# Fitting a nanobody to the strands and loops of a DUF4468 protein

A surface that mixes exposed hydrocarbon, charged side chains and backbone amides poses a difficult chemical problem: a partner must cover the greasy parts while replacing the hydrogen bonds that the polar parts made with water. Here that surface belonged to a DUF4468 domain-containing protein from Bacteroidales, and the partner was a nanobody. Nothing was measured in the lab; every structure and outcome was a computed prediction.

Target sequence: MKKRTINFMLLTITSLLCAVSSLSAQSRISSEYLKGAVPMEEGEIVFRKSFNAPGMSRDSLMSLTREWINGRENQEENRSCRVLIFDEEKGSIVAGCSEKLVFRSSMFLLDQSDINYNIHAICTPESVNMTIIRIRYKYDNERYTAEEIIADEVSLRKNQTEISRSSQKWRIKTIDFVKDLFNDYHIFLSDKK

Starting nanobody: QVQLVESGGGSVQAGGSLRLSCAASGNTYSLPRIGWFRQGPGKEREGVASIETRTGATYYTDSVKGRFTISQDNAKNTIYLQMNSLKPEDTAMYFCAGMERDDNGNSGIGRFVYWGRGTQVTVSS

Predicted starting complex, target first:
């Protein structure tokens, strides 16, 4: 009797702890996606990163960055990336890009958006400052700006500790997309040394 | 209009192997997902395997993991299902299916909308 009663209480407590843990894990979002992860400048979302390129001239970096942009112009993957402005006097390059942002992929399901964005690169001796701006989506024939979906004031809730359910996939996947984009450029530059 | 044509079905003994082919009338990589479904006698259609055409990532239902392999040959616009260690419960009509194309940059939730007529697989004890 006592042994059976103790086992039942332990089972009940364990089940409750598992349920609470599951709910907590289900709703908890890493701080890397919370306040500050989507920078704003004058009402516009601006992701910015600087890249060190020791031993590379400004002109070489401009040529390499154009090569990188053109190499993203792909090809059968629904990815286009085109140089729009190549300003040799200012050392600046602007590209317009369009590709797919995948929210979820499984055996029977593919949930994705078109994502359009501009790359603005400012090249100086041994350095590139890269900015990702004008992020726009197309989803189910509707167009959205990133500012209206993933900005902190639109998407964060509960004292900025949570992302709203409607914005969650958009905010997380856009942040990851930009991080991967910057990393791809970093690797490209590293391979050119 | 995408057309899908299955082939390679037939009868085998339990433990045997078959390879199904799904030939597409256009480039398979234009469909973001292609897969195999099956329907046994008196049963509902169920998913078996699928492939992301651009990345090569594969998905399998639990009952076929380790026994079935989906693959693609882009040069032939063909998707394959290699079925090993076949069991009587694998007996079904097998269908190739393709997910809706994302033409003109439209996106959202994709669904399997292109279907072949099927090829019969029969596994005897």
């Amino acid at each position: 009797m006592k042994k059976r009663t103790i086992n039942f209480m332990l089972l009940t407590i364990t089940s409750l702890l598992c349920a609470v843990s599951s709910l907590s894990a289900q709703s908890r979002i890493s701080s890397e996606y919370l306040k500050g992860a989507v920078p704003m400048e004058e009402g516009e979302i601006v992701f910015r990163k600087s890249f060190n390129a020791p031993g590379m001239s400004r002109d070489s970096l401009m040529s390499l960055t154009r090569e990188w942009i053109n190499g993203r112009e792909n090809q059968e993957e629904n990815r286009s990336c085109r140089v729009l402005i190549f300003d040799e006097e200012k050392g600046s390059i602007v590209a317009g890009c369009s590709e797919k942002l995948v929210f979820r992929s499984s055996m029977f399901l593919l949930d994705q958006s078109d994502i359009n964005y501009n790359i603005h690169a400012i090249c100086t001796p041994e350095s590139v400052n890269m900015t990702i701006i004008r992020i726009r989506y197309k989803y189910d024939n509707e167009r959205y700006t990133a500012e209206e979906i993933i900005a902190d004031e639109v998407s964060l809730r509960k004292n900025q500790t949570e992302i709203s359910r409607s914005s969650q996939k958009w905010r997380i996947k856009t942040i990851d997309f930009v991080k991967d984009l910057f990393n791809d450029y970093h690797i490209f530059l590293s391979d050119k040394k | 209009q995408v057309q899908l044509v299955e082939s390679g079905g037939g009868s085998v003994q339990a433990g045997g192997s078959l390879r199904l082919s799904c030939a597409a009338s256009g480039n398979t990589y234009s469909l973001p997902r292609i897969g195999w479904f099956r329907q046994g006698p008196g049963k509902e259609r169920e998913g078996v395997a699928s492939i992301e055409t651009r990345t090569g990532a594969t998905y399998y239902t639990d009952s076929v993991k380790g026994r079935f392999t989906i693959s693609q040959d882009n040069a032939k616009n063909t998707i394959y299902l290699q079925m090993n260690s076949l069991k009587p419960e694998d007996t079904a009509m097998y269908f190739c299916a393709g997910m809706e194309r994302d033409d003109n940059g439209n996106s959202g939730i994709g669904r399997f909308v292109y279907w072949g007529r099927g090829t019969q697989v029969t596994v005897s004890s």

Residues are numbered sequentially along each chain, not by an antibody scheme. At the outset, the nanobody's CDR3 loop paired with the backbone of target Leu110 and Gln112, while its Phe37 and Phe112 lay against target Phe108. Each design was compared with the parent sequence, the best found up to that point.

## S107Y/I109V

With S107Y/I109V in CDR3, the modelled interaction got much weaker. Binder Ser107 had shared a backbone hydrogen bond with target Asp140, and binder Ile109 had rested against target Asp111. The variant could not be placed reliably, so neither the added ring nor the shortened side chain could be singled out.

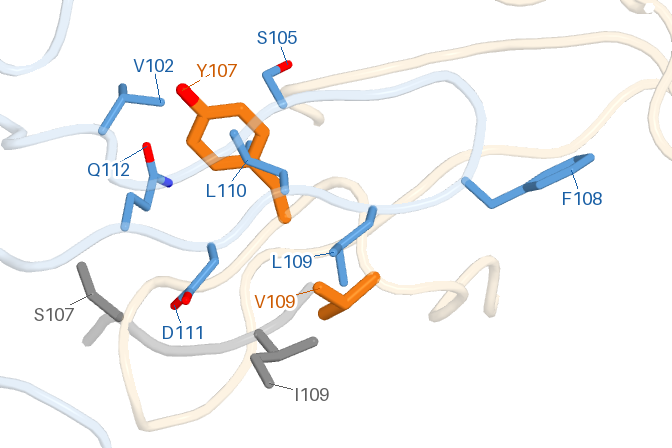
S107Y/I109V laid onto the parent's pose near target Leu110, Asp111 and Gln112, with old side chains gray, new ones orange and target residues blue. Each close-up shows one of several predicted models, with close polar atoms joined by dashes; some don't hold up in repeat predictions, and the text doesn't count them.

## N104T/S107L

The CDR3 pair N104T/S107L was predicted to strengthen binding. Binder Leu107 kept the backbone bond to target Asp140 and added packing against target Gln112, plausibly covering the nonpolar stem that serine was too short to reach. Binder Asn106 also gained contact with target Asn141. Position 104 had no steady contact before or after, although an indirect contribution remained possible. This design became the parent sequence.

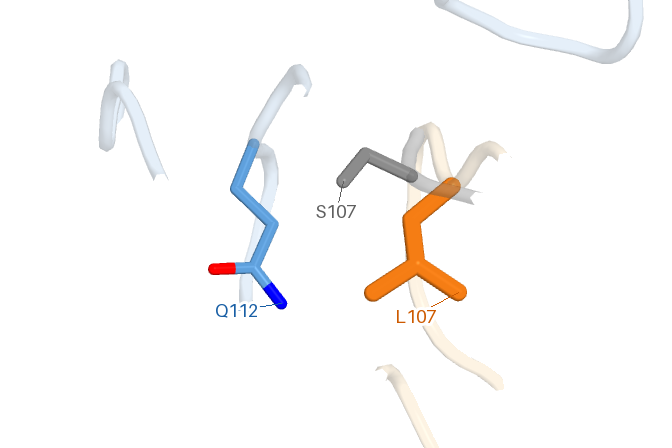
S107L beside target Gln112, with the old binder laid onto the new pose.

## R54P/L107F

Combining R54P in CDR2 with L107F in CDR3 made the modelled interaction weaker. Binder Phe107 spread beyond target Gln112 to Ser113 and Asp114, but Pro54 lost arginine's hydrogen bond to the target Glu76 backbone, and the binder's contact with target Asn141 disappeared. A broader footprint on polar residues apparently did not repay the losses, and the parent was kept.

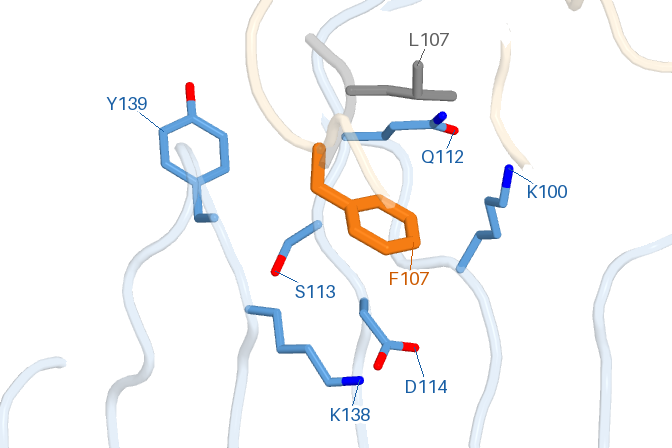
L107F among target Gln112, Ser113 and Asp114.

## P32I/S50D/L107P

P32I/S50D/L107P, one mutation in each CDR, was predicted to weaken binding greatly and gave no dependable structure. In the parent, binder Pro32 touched target Leu110, Ser50 hydrogen-bonded to the target Met107 backbone, and Leu107 paired with target Asp140. Aspartate could have put a charge against hydrophobic Met107 and Phe108, while proline lacks an amide hydrogen and restricts the backbone. Either might have contributed.

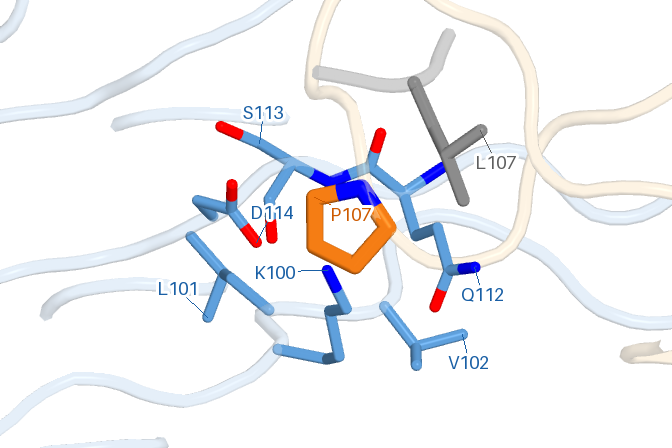
L107P laid onto the parent's pose near target Gln112, Ser113 and Asp114.

## R33M/N106R

The modelled interaction got stronger with R33M in CDR1 and N106R in CDR3. Binder Arg33 had hydrogen-bonded to target Ser105 and Ser106; methionine instead lay on target Phe108 and Leu109, a natural match for a flexible nonpolar chain. Binder position 106 moved from target Lys138 and Asn141 to Asp111, where arginine's charge may have been welcome despite nearby target Lys169.

The pose also shifted, and CDR3 paired in a new register: binder Gly105, Leu107 and Ile109 now bonded to the backbone of target Gln112, Leu110 and Phe108, respectively. The gain may have reflected this rearrangement as much as either side chain. Both mutations were carried forward.

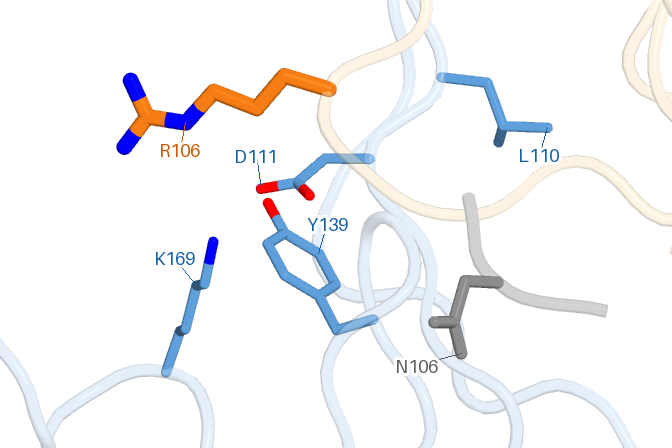
N106R near target Asp111 and Lys169, with the old binder laid onto the new pose.

## P32A/T104S/L107V

P32A in CDR1 with T104S/L107V in CDR3 left the modelled interaction far weaker. Binder Ala32 only grazed target Leu110, on which proline had packed. Binder Ser104 still touched target Ser113, but its hydrogen bond moved from the backbone of target Asp140 to that of Lys138. Binder Val107 retained both kinds of contact with target Leu110, while binder Met33 and Ser50 left target Phe108. Trimming three side chains probably loosened the hydrophobic fit.

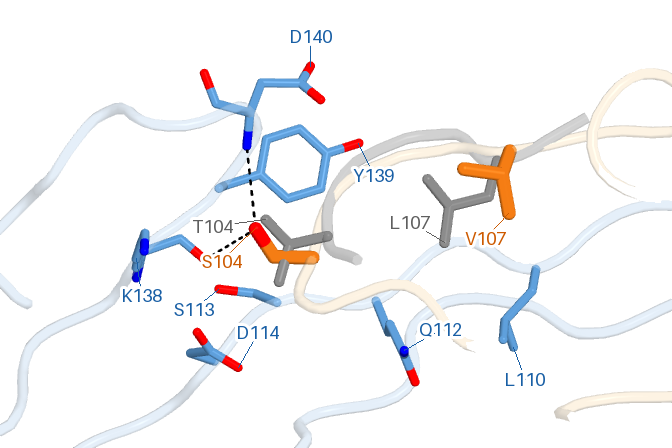
T104S/L107V near target Leu110, Ser113, Lys138 and Asp140.

## S30K/L107I/I109Y

S30K in CDR1 with L107I/I109Y in CDR3 was predicted to weaken binding sharply. Binder Lys30 still touched target Glu76 but lost serine's hydrogen bond to its backbone. Binder Ile107 and Tyr109 kept their backbone pairing, yet stopped packing on target Leu110 and Phe108. The result suggested that pairing alone was insufficient, and that even an isomer of leucine could fit differently.

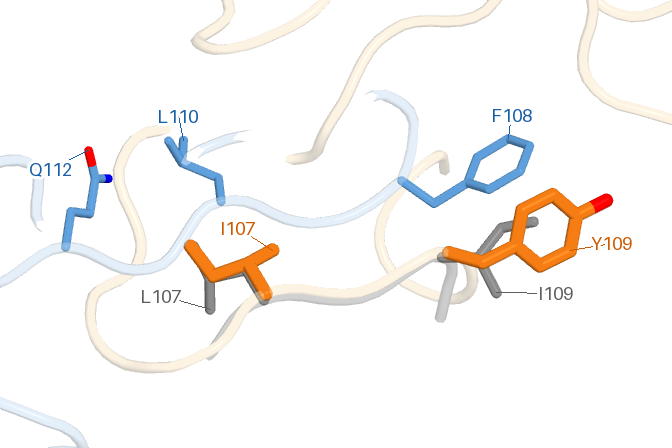
L107I/I109Y opposite target Phe108 and Leu110.

## I34V/R54S/G56R

I34V in CDR1 and R54S/G56R in CDR2 together made the modelled interaction stronger. Binder position 54 traded arginine's packing on target Glu77 for serine's on target Lys100. Binder Arg56 formed a salt bridge with target Glu76, where glycine had made no steady contact. Moving the positive charge plausibly suited this acidic loop, though no design tested that alone.

Binder position 34 remained out of steady contact. Elsewhere, binder Tyr29 gained a bond to target Asn78, and Glu52 settled on target Leu110 as Pro32 withdrew. Binder Met33 and Ser50 left target Phe108, showing that those contacts were dispensable here. This became the new parent sequence.

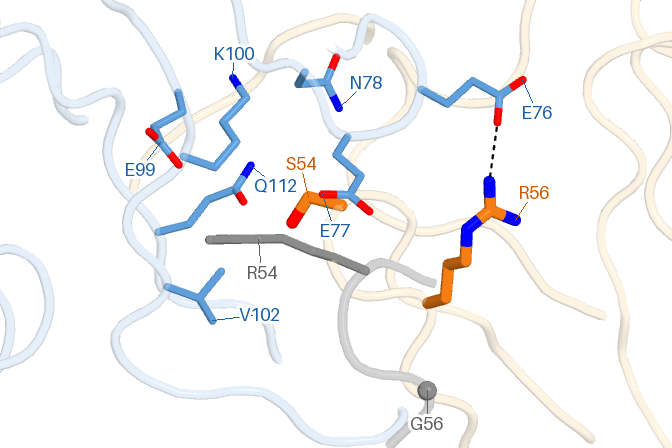
R54S/G56R near target Glu76, Glu77 and Lys100.

## S54F/G105R

Predicted binding weakened greatly with S54F in CDR2 and G105R in CDR3, and no credible pose emerged. Binder Ser54 had sat against target Lys100, and Gly105 had paired with the target Gln112 backbone. A ring may have fitted poorly among charged residues, or arginine may have crowded the paired strands.

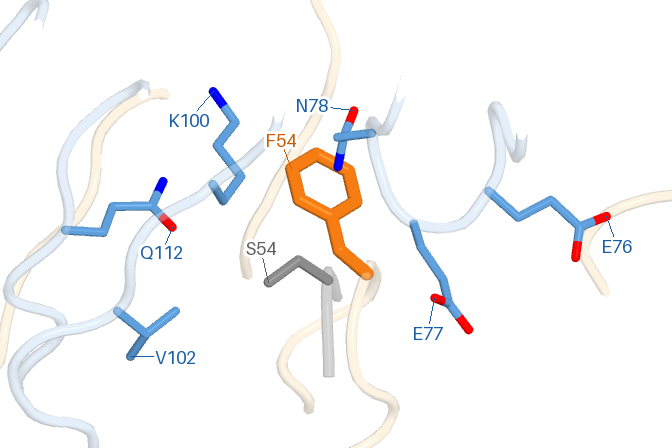
S54F laid onto the parent's pose near target Glu76, Glu77 and Lys100.

## Y59T/D103N/T104R

Y59T in CDR2 with D103N/T104R in CDR3 made the modelled interaction much weaker, leaving the pose uncertain. Binder Tyr59 had covered target Ser105, Ser106 and Met107 and hydrogen-bonded to Ser105, a reach threonine was unlikely to match. Binder Asp103 and Thr104 had bonded to target Gln112 and Asp140, so several polar anchors were at risk together.

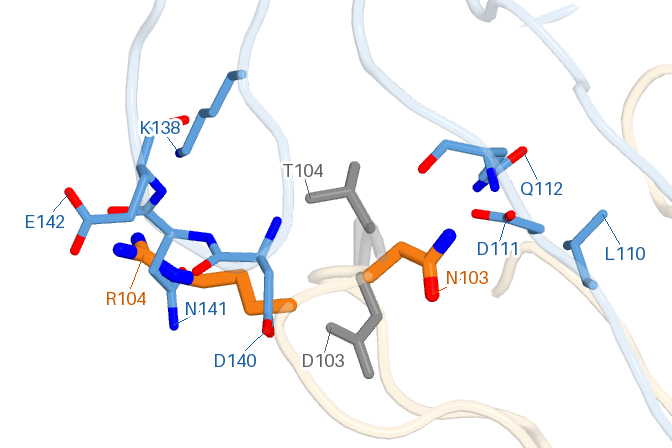
D103N/T104R laid onto the parent's pose near target Gln112, Lys138 and Asp140.

## Y29L/R106T/L107V

Y29L in CDR1 with R106T/L107V in CDR3 was predicted to weaken binding substantially. Binder Tyr29 had packed on target Gln75 and Glu76 and bonded through its backbone to target Asn78; leucine merely brushed Gln75. Binder Thr106 gained a hydrogen bond to target Asp111 but lost the one to target Tyr139. Binder Val107 ceased packing on target Leu110, and the salt bridge from binder Arg111 to target Asp140 disappeared. The new contacts apparently could not offset such scattered losses.

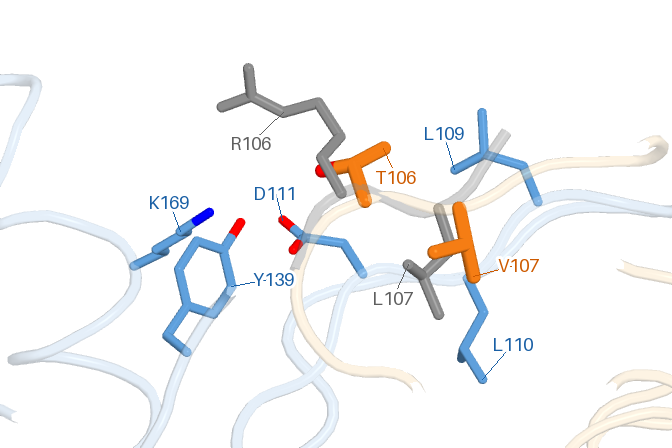
R106T/L107V near target Leu110, Asp111 and Tyr139.

## Y59I/D103S

The modelled interaction got far weaker under Y59I in CDR2 and D103S in CDR3, with no reliable arrangement of the partners. Isoleucine offered neither the ring nor the hydroxyl that binder Tyr59 had presented to target Ser105 through Met107. Binder Asp103 had reached target Gln112 through its backbone, which serine could in principle preserve. Losing tyrosine was thus the likelier cause, but both designs that replaced it also changed Asp103.

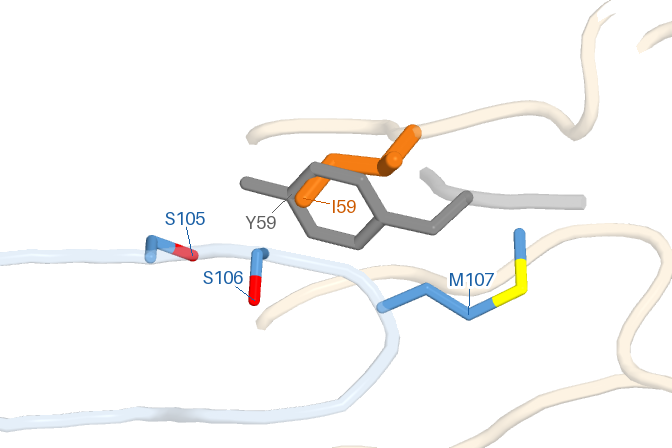
Y59I beside target Ser105, Ser106 and Met107.

## Y29K/R106D

For Y29K in CDR1 with R106D in CDR3, the prediction was much weaker binding and no trustworthy pose. Lysine removed the binder ring that had rested on target Gln75 and Glu76. Aspartate reversed the binder's charge at a position packed against target Asp111, making repulsion a reasonable, unconfirmed explanation.

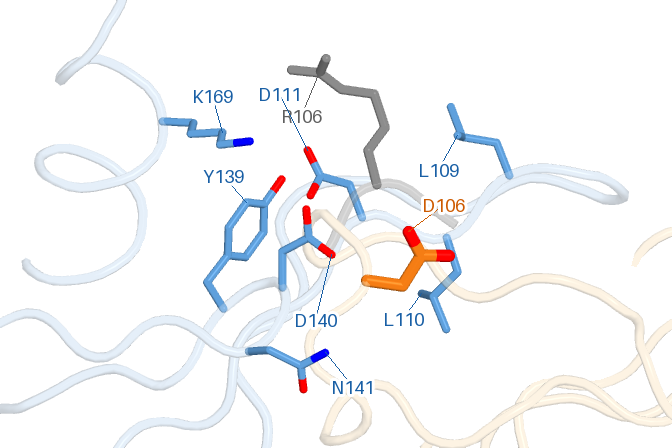
R106D laid onto the parent's pose near target Asp111, Tyr139 and Lys169.

## D102S/G105R/L107F

Three CDR3 mutations, D102S/G105R/L107F, greatly weakened the modelled interaction and left its geometry unresolved. Binder Asp102 had only glanced off target Lys100, whereas Gly105 and Leu107 had paired with target Gln112 and Leu110. Enlarging both paired residues may have kept the backbones apart.

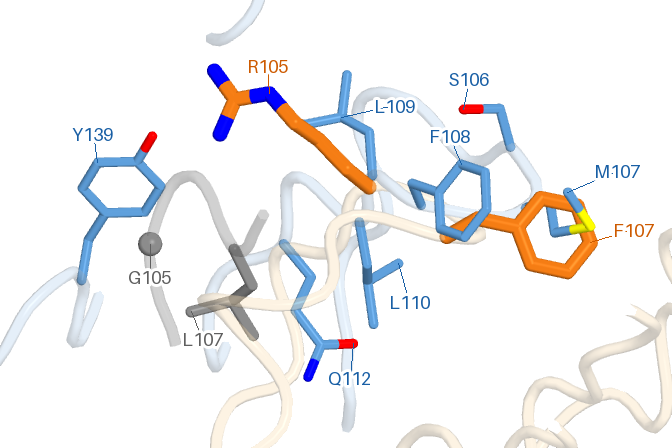
G105R/L107F laid onto the parent's pose near target Leu110 and Gln112.

## T55V/T104Y/G105S

T55V in CDR2 with T104Y/G105S in CDR3 was predicted to weaken binding severely; the variant had no convincing pose. Binder Thr55 had scarcely met target Val102. Binder Thr104, however, had fitted against target Ser113 and bonded to the Asp140 backbone. Tyrosine may have been too large there, and even serine may have denied position 105 a conformation available to glycine.

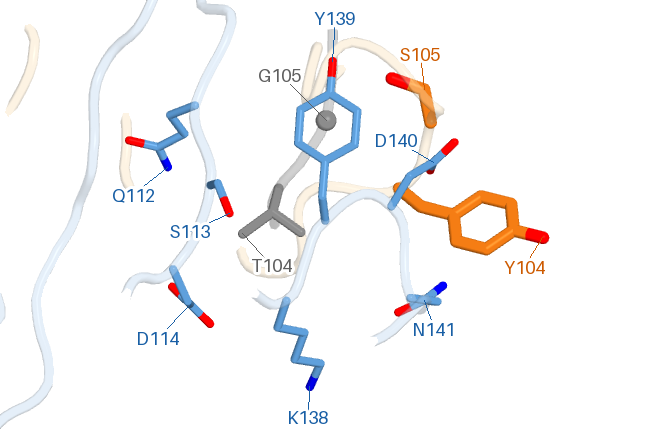
T104Y/G105S laid onto the parent's pose near target Gln112, Ser113 and Asp140.

## P32R/S54N/G108S

With P32R/S54N/G108S, spread across all three CDRs, the modelled interaction got much weaker and the pose was indeterminate. Binder Pro32 and Gly108 had only skimmed target Leu110 and Phe108, respectively, while Ser54 had packed on target Lys100. These modest contacts did not explain the result; altered loop shape or crowding were possibilities.

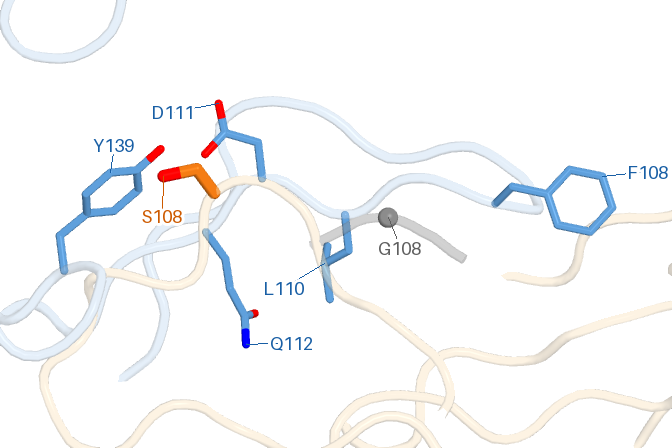
G108S laid onto the parent's pose near target Phe108 and Leu110.

## What the target favors

The best design overall carried R33M/I34V/R54S/G56R/N104T/N106R/S107L. It had a confidently modelled interface and was predicted to bind far more strongly than the starting nanobody.

Its sequence: QVQLVESGGGSVQAGGSLRLSCAASGNTYSLPMVGWFRQGPGKEREGVASIETSTRATYYTDSVKGRFTISQDNAKNTIYLQMNSLKPEDTAMYFCAGMERDDTGRLGIGRFVYWGRGTQVTVSS

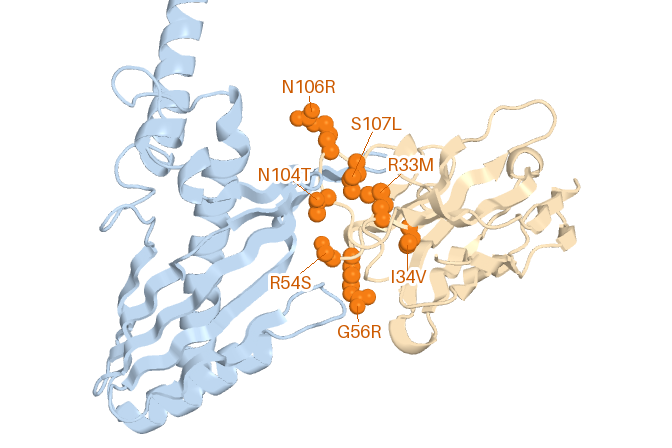
The whole final complex, with the target pale blue, the binder pale orange and side chains that differ from the start as orange spheres.

The predictions favor a CDR3 that pairs with the backbone of target Phe108, Leu110 and Gln112, using glycine at binder position 105 and fitted aliphatic side chains at Leu107 and Ile109. Binder Phe37 adds cover for target Phe108, and Tyr59 supplies a ring and hydroxyl along target Ser105 through Met107. Around this core, they favor compact polar residues at binder positions 50, 54 and 104, tyrosine at 29, and arginines at 56, 106 and 111 facing target Glu76, Asp111 and Asp140. Methionine at 33 arrived with the favorable shift in pose, although it ultimately kept no steady contact.

The predictions argue against adding bulk at binder positions 104 and 105, substituting Leu107, removing either tyrosine, or placing an acid opposite target Asp111. Because every mutation came with others, these preferences remain inferences from combinations.